# Shaping a minibinder against a Traorella thioredoxin

The target was a thioredoxin family protein from Traorella.

Target sequence: MLNNENFKEVLKESRFAVTLISGEGCANCVSMLPMVLKLKEREDMDVFIVEVGPSNYEINEHYDIKVVPTILLTSFGEAVSKITGYQPEEIFELYIDAKLDEINKKGNQK

Starting minibinder: SSSNLSPTKLRLIAAQAKEMVDEGLSLEDAVARIRAMLREGGLEPDHEAFIEAFKEEFLRIRRERQ

Modelled complex:
């Protein structure tokens, strides 16, 4: 689980990570959670869920995250996309695949 | 132009265009939403190819539904 102390190290070691940034009382976060959890079945990415609050907030400051839900996409710790608000499942999955394709092309170029 | 986009990106464009036509957005509002999405980390360095392909697909779908 990502927290203030570990998120930089954990995300830096991940080639492609999808992190749901959630918060208390967020209806759209509830709608997005099943789609994000489905991605955990995949072996080509790391998936995290973070509920921000008074004791776990530095990830939002580091990545300039201002709203929930936000789906943060990182490659080796670098933000490559932020998706805000509700997304239909097909669009969400295609966007994730498109970003992963871009990252894989960079890796193949050595 | 469309040859510069991967099959995955073309499917994404089609899904987004369908969604925005179904929602009843004007072309201008739909393009603004796409530009905002691309600004938030973009899928490719040259966003104009994505936007042009999106416009073509949006207008095609809208014509089919009239």
């Amino acid at each position: 689980m990502l927290n203030n102390e570990n998120f930089k190290e954990v995300l830096k070691e991940s080639r492609f990570a999808v992190t749901l940034i959630s918060g208390e009382g967020c209806a759209n976060c509830v709608s997005m959670l099943p789609m994000v959890l489905k991605l955990k079945e995949r072996e080509d990415m790391d998936v995290f869920i973070v509920e921000v609050g008074p004791s776990n907030y530095e990830i939002n400051e580091h990545y300039d995250i201002k709203v929930v839900p936000t789906i943060l996409l990182t490659s080796f710790g670098e933000a490559v996309s932020k998706i805000t608000g509700y997304q239909p499942e097909e669009i969400f999955e295609l966007y994730i695949d498109a970003k992963l394709d871009e990252i894989n092309k960079k890796g193949n170029q050595k | 132009s469309s040859s510069n986009l991967s099959p995955t990106k073309l499917r994404l464009i089609a899904a987004q265009a369908k969604e925005m036509v179904d929602e009843g957005l004007s072309l201008e509002d739909a393009v603004a939403r796409i530009r905002a999405m691309l600004r938030e980390g973009g899928l490719e360095p040259d966003h104009e190819a994505f936007i042009e392909a999106f416009k073509e697909e949006f207008l095609r779908i809208r014509r089919e539904r009239q």

Nothing here was measured in a lab: the structures and all effects on binding are computed predictions.

## The far end of the binder's first helix

The first variant made one substitution, Lys18→Arg, where the binder's lysine had no steady contact with the target. It was predicted to impair binding severely. No reliable bound arrangement emerged, and the contacts offered no explanation for so large a response to so conservative a change.

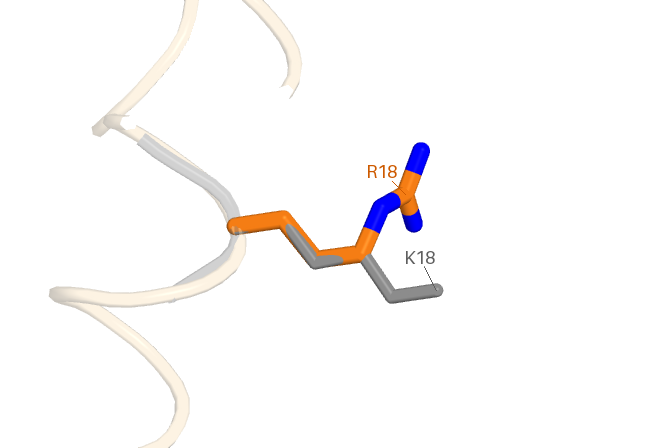
Lys18→Arg overlaid on the parent's pose, with the old side chain gray and the new one orange; target residues, blue in these close-ups, are too distant to appear here. Dashes in these pictures mark polar contacts in a single prediction; the text counts only contacts that most of the models share.

Glu19→Tyr came with His47→Glu. The binder's Glu19 lay against target Pro88 and Ile91, while His47, in its third helix, made no lasting contact. The pair was expected to help and became the parent sequence. Tyr19 kept the same partners, Glu47 stayed clear, and the binder's Gly41 gained a backbone hydrogen bond to target Ser81. An aromatic ring plausibly suited that nonpolar patch better than a carboxylate, though neither substitution was tested alone.

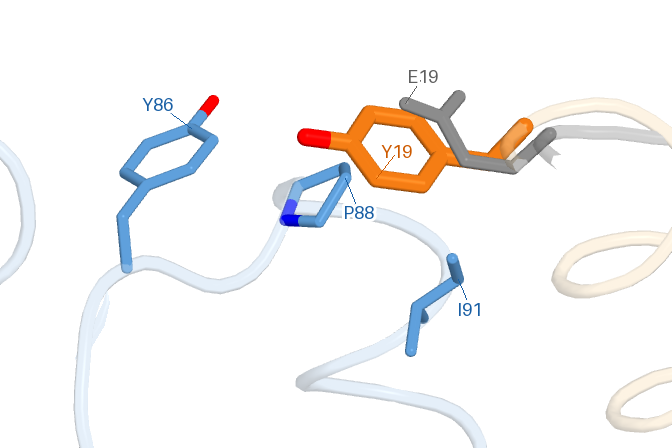
Glu19→Tyr beside target Tyr86, Pro88 and Ile91.

## The hydrophobic center and the binder's loop

Another variant combined Leu12→Tyr, Tyr19→Phe, Gly41→Trp and Leu43→Phe. Leu12 had rested on target Ile91, Leu94 and Tyr95, and Tyr19 on Pro88 and Ile91. In the binder's loop, Gly41 made backbone hydrogen bonds to target Ser81 and Tyr95, and Leu43 touched Tyr95, Ala98 and Lys99.

The variant underperformed badly in silico. Phe19 added target Glu90, but Tyr12 lost Ile91, and Trp41 took over the target residues that Phe43 no longer reached. The binder's Met37 also left target Tyr95. The extra bulk may have disturbed a close fit.

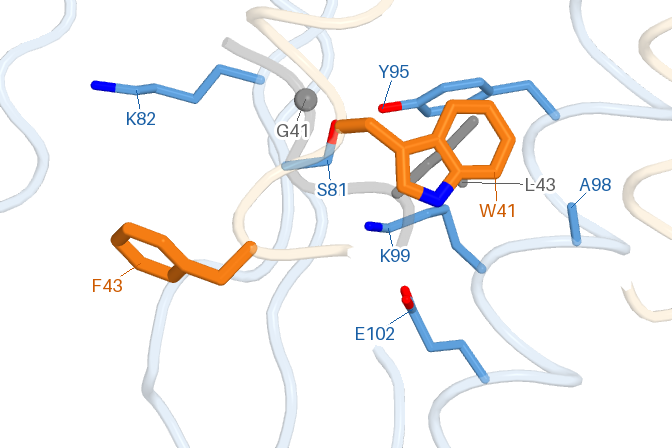
Gly41→Trp and Leu43→Phe near target Ser81, Tyr95, Ala98 and Lys99.

Thr8→Asn, Leu12→Val, Gly41→Glu and Gly42→Asp were tried together. The binder's Thr8 had sat against target Asp97 and Ala98 and hydrogen-bonded to Asp101, while Gly42's backbone bonded to target Lys99; Leu12 and Gly41 had the contacts just described. The set was expected to reduce affinity sharply, and no convincing complex formed. Shortening the leucine or removing the flexible glycines could each have contributed.

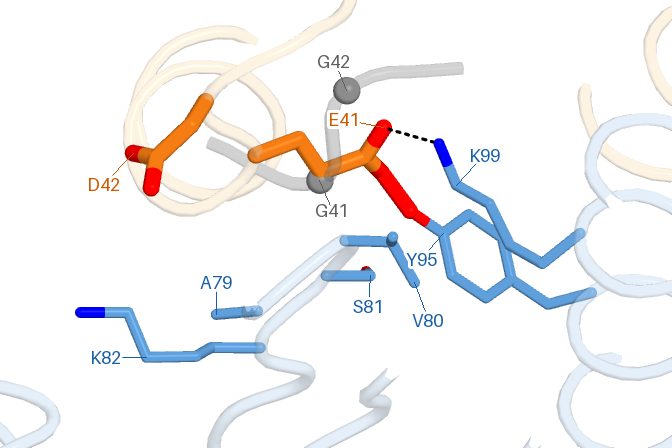
Gly41→Glu and Gly42→Asp near target Ser81, Lys82, Tyr95 and Lys99.

Lys9→Gln, Ala15→Glu, Gln16→Asp and Tyr19→Met all fell in the binder's first helix. Lys9 had formed a salt bridge with target Glu102, Ala15 touched Glu90, Gln16 touched Ile91, and Tyr19 covered Pro88 and Ile91. Binding was predicted to be heavily impaired, with no dependable placement of the binder. New negative charges beside the target's acidic Glu90 and nonpolar Ile91 were one possible cause.

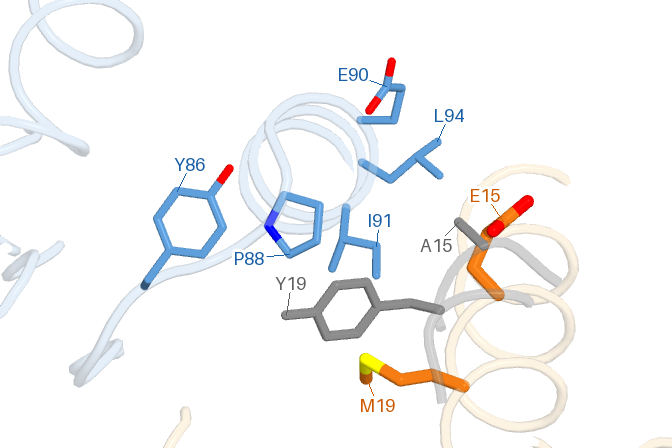
Tyr19→Met and Ala15→Glu near target Pro88, Glu90, Ile91 and Leu94.

Ala15→Ile, Gln16→Ile and Tyr19→Phe revisited the binder positions facing target Glu90, Ile91 and Pro88, joined by Leu43→Glu at the loop contact with target Tyr95, Ala98 and Lys99. This combination was expected to hurt greatly and gave no trustworthy pose. Branched isoleucines may have crowded the helix face, but the cause could not be isolated.

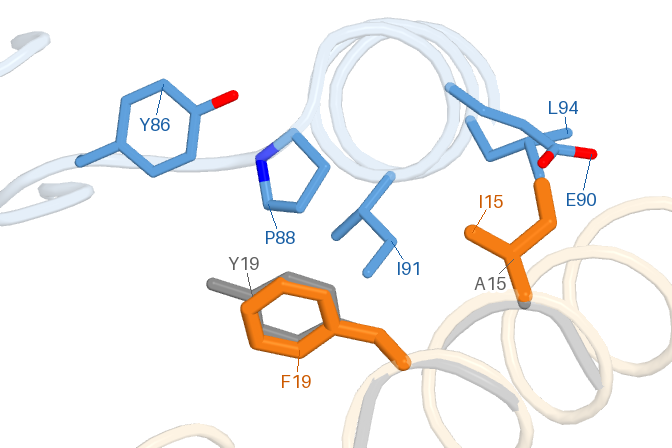
Tyr19→Phe and Ala15→Ile overlaid on the parent's pose, near target Pro88, Glu90 and Ile91.

## The target's acidic side chains

Thr8→Met replaced the binder residue that touched target Asp97 and Ala98 and hydrogen-bonded to Asp101. It underperformed the parent sequence in silico. Methionine lay against the same residues but had no hydroxyl to offer Asp101, which probably accounted for part of the loss.

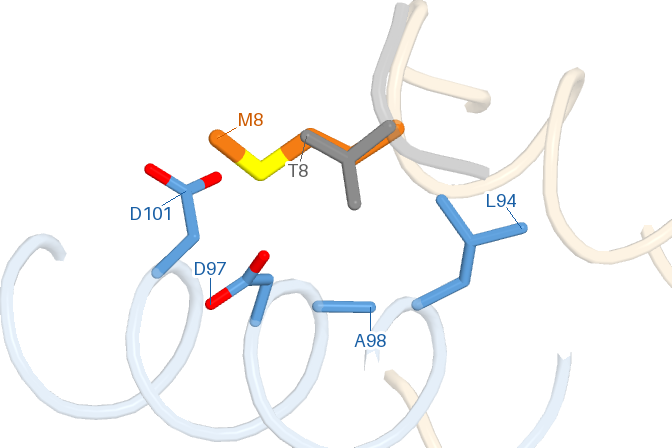
Thr8→Met beside target Asp97, Ala98 and Asp101.

The next variant carried Lys18→Arg, Glu23→Gln, Leu43→Glu and Glu56→Ala. Of the old binder residues, only Leu43 had steady partners: target Tyr95, Ala98 and Lys99. The variant was predicted to improve binding, and all four substitutions entered the parent sequence.

Arg18 formed a salt bridge with target Glu90, while Gln23 and Ala56 stayed off the interface. Glu43 only grazed target Lys99, and the binder's Gly42 and Glu44 lost their backbone bonds to target Lys99 and Glu102, respectively. The salt bridge may have outweighed those losses. Yet Lys18→Arg alone had fared very poorly in the starting design, so any benefit apparently depended on the rest of the sequence.

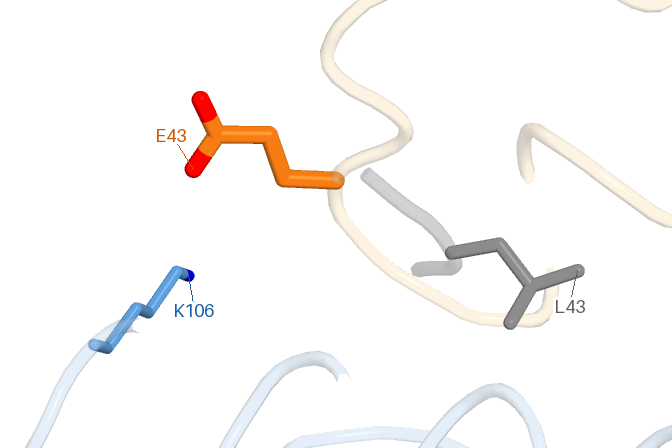
Leu43→Glu near target Lys106, with the old binder overlaid on the new pose.

Thr8→Tyr, Tyr19→Val, Glu40→Leu and Glu43→Trp spanned the interface. In the binder, Thr8 had bonded to target Asp101, Tyr19 covered Pro88 and Ile91, Glu40 hydrogen-bonded to Thr84, and Glu43 skimmed Lys99. A steep drop in affinity was expected, and the binder found no well-defined position. Lost polar contacts, added bulk and a smaller residue at position 19 were all candidate reasons.

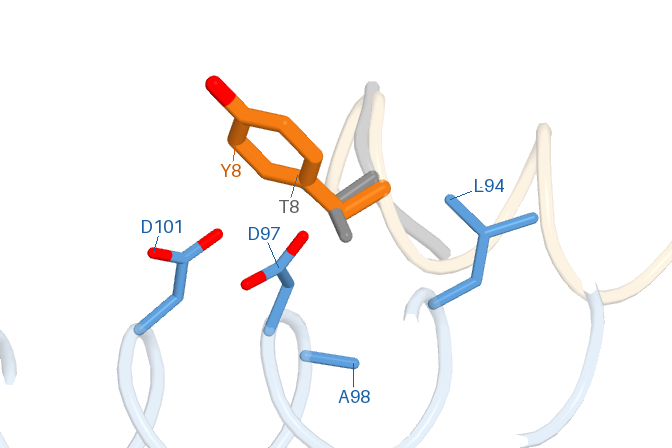
Thr8→Tyr overlaid on the parent's pose, beside target Asp97, Ala98 and Asp101.

Thr8→His put a polar ring where the binder's threonine had met target Asp97, Ala98 and Asp101. It was expected to hurt. Histidine touched these residues without keeping the hydrogen bond to Asp101, and the binder's Arg11 came off target Leu94. The site seemed to need a particular shape as well as polarity.

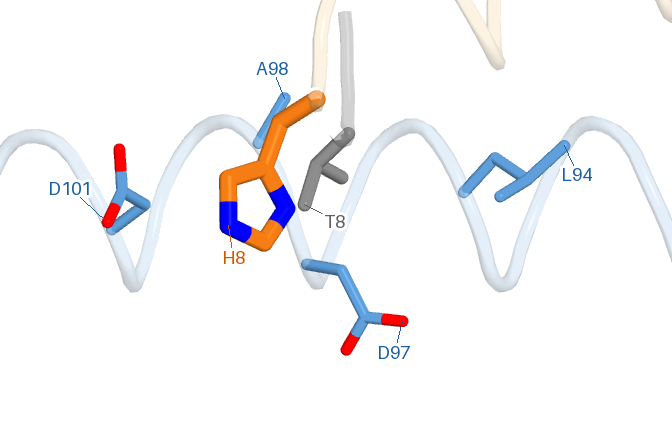
Thr8→His near target Leu94, Asp97, Ala98 and Asp101.

## Along the target's helix

Leu12→Thr changed the binder residue nestled against target Ile91, Leu94 and Tyr95. It was predicted to impair binding drastically, leaving no credible docked structure. A short, partly polar side chain probably could not fill this hydrophobic patch. The earlier variants containing valine or tyrosine here were also consistent with a need for leucine's shape, though both carried other changes.

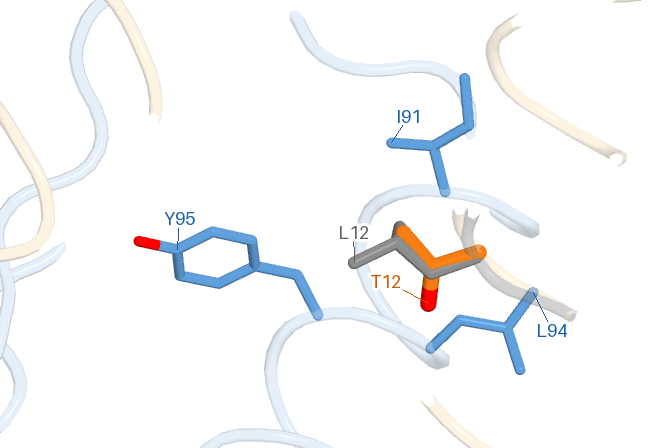
Leu12→Thr overlaid on the parent's pose, facing target Ile91, Leu94 and Tyr95.

Thr8→Ile, Lys9→Arg, Arg18→His and Glu44→Arg made up the next variant. The binder's Thr8 had bonded to target Asp101, Lys9 and Arg18 formed salt bridges with Glu102 and Glu90, and Glu44 sat near the like charge of Glu102. The combination underperformed in silico. Ile8 kept its packing without the hydrogen bond, Arg9 only brushed the target, and His18 and Arg44 had no steady partners. The binder's Glu43 gained a salt bridge to target Lys99 but also approached Glu102, which seemingly made a poor trade.

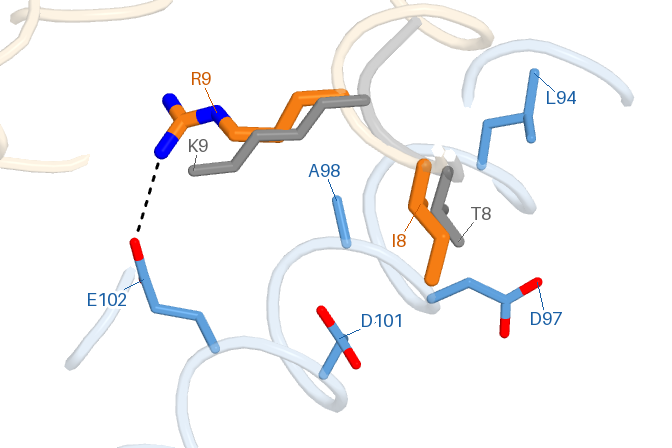
Thr8→Ile and Lys9→Arg near target Asp97, Ala98, Asp101 and Glu102.

Lys9→Asn shortened and neutralized the binder side chain that lay against target Glu102 and formed a salt bridge with it. This was expected to enhance affinity, and it was carried into the parent sequence. Asn9 made only glancing contact with target Ala98 and Glu102. The contacts did not explain the gain, but they suggested that this salt bridge was dispensable.

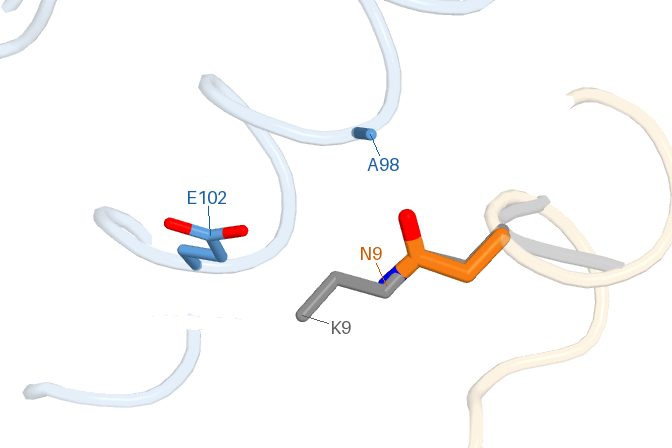
Lys9→Asn beside target Ala98 and Glu102.

## The loop and the contacts around target Ile91

Gln16→Glu was paired with Glu43→Leu. The binder's Gln16 had leaned on target Ile91, and Glu43 by now had no steady contact. The pair was predicted to impair binding. Leu43 settled against target Tyr95, Ala98, Lys99 and Glu102, the loop regained backbone hydrogen bonds, and the binder's Glu44 formed a salt bridge with target Lys106. However, although Glu16 still touched target Ile91, the binder's Leu12 no longer did. That central contact may have mattered more than the richer loop interface.

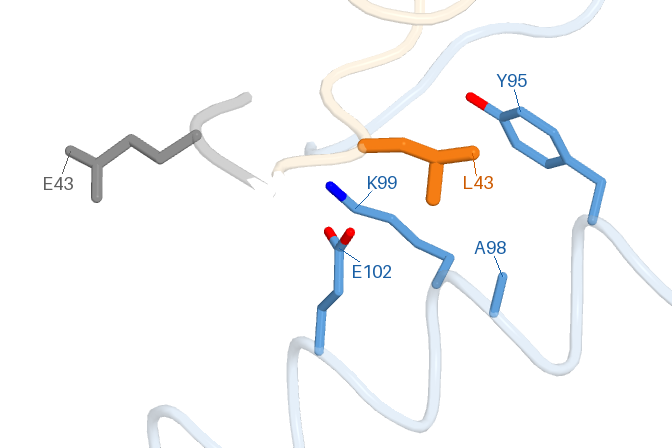
Glu43→Leu near target Tyr95, Ala98, Lys99 and Glu102, with the old binder overlaid on the new pose.

Glu44→Leu altered a binder loop residue whose backbone bonded to target Lys99 and which lay against Glu102 despite their like charges. The substitution was expected to hurt. Leu44 made only faint contact with either residue, so losing the bond and the packing probably cost more than relieving the repulsion gained.

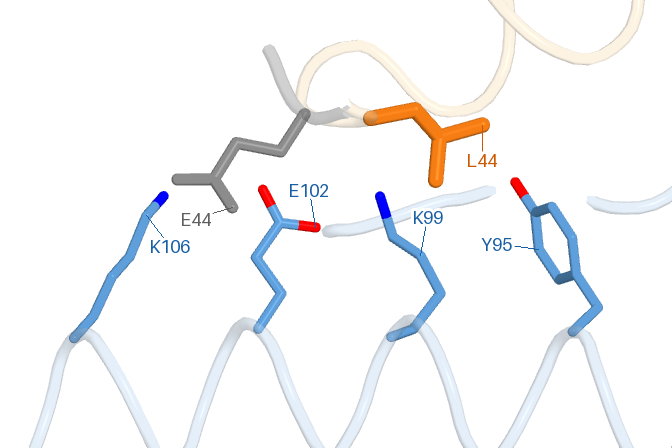
Glu44→Leu near target Tyr95, Lys99, Glu102 and Lys106.

Gln16→His swapped the binder's flexible amide against target Ile91 for a ring. It underperformed by a wide margin in silico, and no reliable complex was obtained. The stiffer, broader side chain may have fitted poorly against the isoleucine.

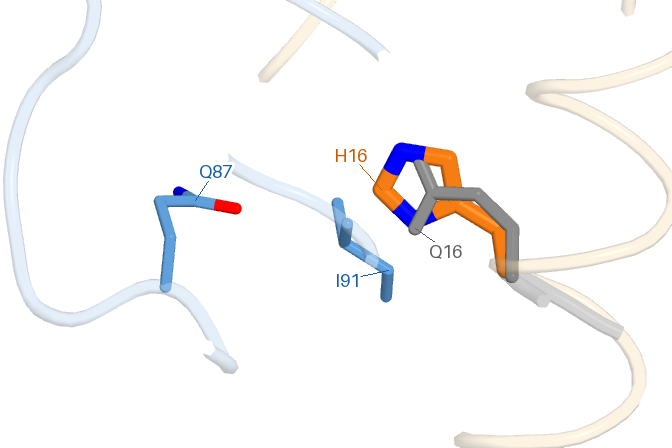
Gln16→His beside target Gln87 and Ile91.

Gln16→Glu returned with Pro45→Val. The binder's Gln16 had touched target Ile91, while Pro45, in the loop, just reached target Lys99 and Glu102. Affinity was expected to fall substantially. Val45 grazed only Glu102, and Glu16 stayed on Ile91, but the binder's Leu12 again lost that target residue. The recurrence hinted that a charge at position 16 disturbed the central packing, although losing proline's rigidity could also have contributed.

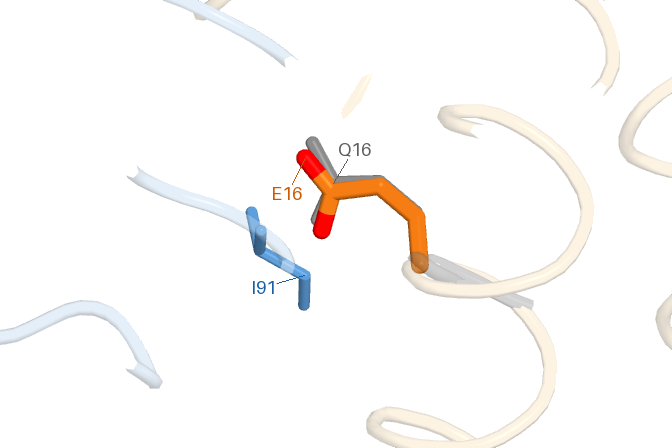
Gln16→Glu beside target Ile91.

## Opposite target Asp101

Thr8→Ser removed a methyl group from the binder residue that touched target Asp97 and Ala98 and bonded to Asp101. Binding was predicted to be impaired. Serine kept the hydrogen bond and the Ala98 contact but lost Asp97, while the binder's Arg11 and Leu12 left target Leu94 and Ile91, respectively. Taken with the methionine and histidine results, this suggested that the site used both threonine's hydroxyl and its compact branched shape.

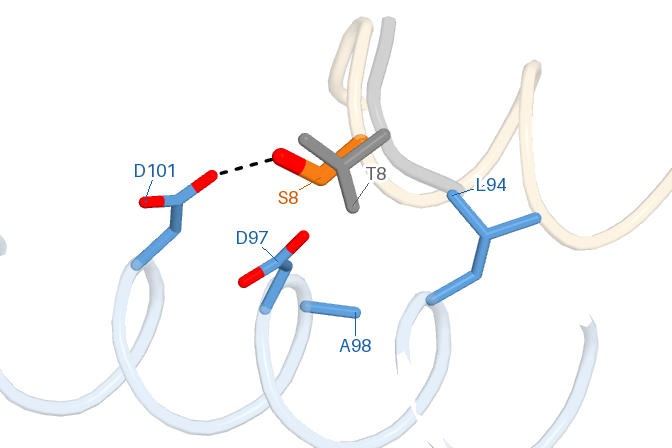
Thr8→Ser near target Leu94, Asp97, Ala98 and Asp101.

## What this target wants from a binder

The best design carried Lys9→Asn, Lys18→Arg, Glu19→Tyr, Glu23→Gln, Leu43→Glu, His47→Glu and Glu56→Ala. It far outperformed the starting design in silico, with a confidently predicted interface.

Final sequence: SSSNLSPTNLRLIAAQARYMVDQGLSLEDAVARIRAMLREGGEEPDEEAFIEAFKAEFLRIRRERQ

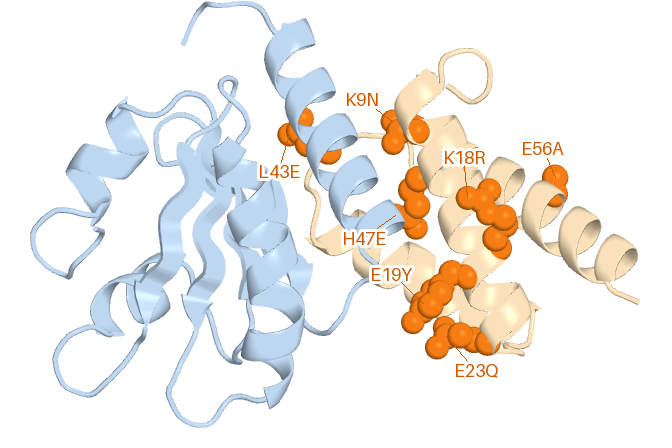
The final complex, with the target pale blue, the binder pale orange and side chains that differ from the start as orange spheres.

The predictions favored a binder helix fitted closely to the target's helix. At the center, that meant leucine at binder position 12 against target Ile91, Leu94 and Tyr95, with the binder's Arg11 on Leu94 and Met37 on Tyr95. At one end, threonine at position 8 supplied both packing and a hydrogen bond to target Asp101. Toward the other end, the preferred binder had a small alanine at 15, a neutral glutamine at 16, an arginine at 18 pairing with target Glu90, and a tyrosine at 19 over target Pro88 and Ile91. Support for the choices at 15, 18 and 19 came only from combined substitutions.

In the binder's loop, the predictions favored keeping Gly41 and Glu44, whose backbones bonded to target Lys99. Binder position 9 did better with asparagine than with a salt-bridging lysine, and position 43 did not need to be hydrophobic. The changes to avoid were a short polar residue at 12, a larger or smaller one at 8, a ring or probably an acid at 16, and leucine at 44. Extra contacts at the edge did not rescue any variant in which binder position 12 had lost its hold on target Ile91.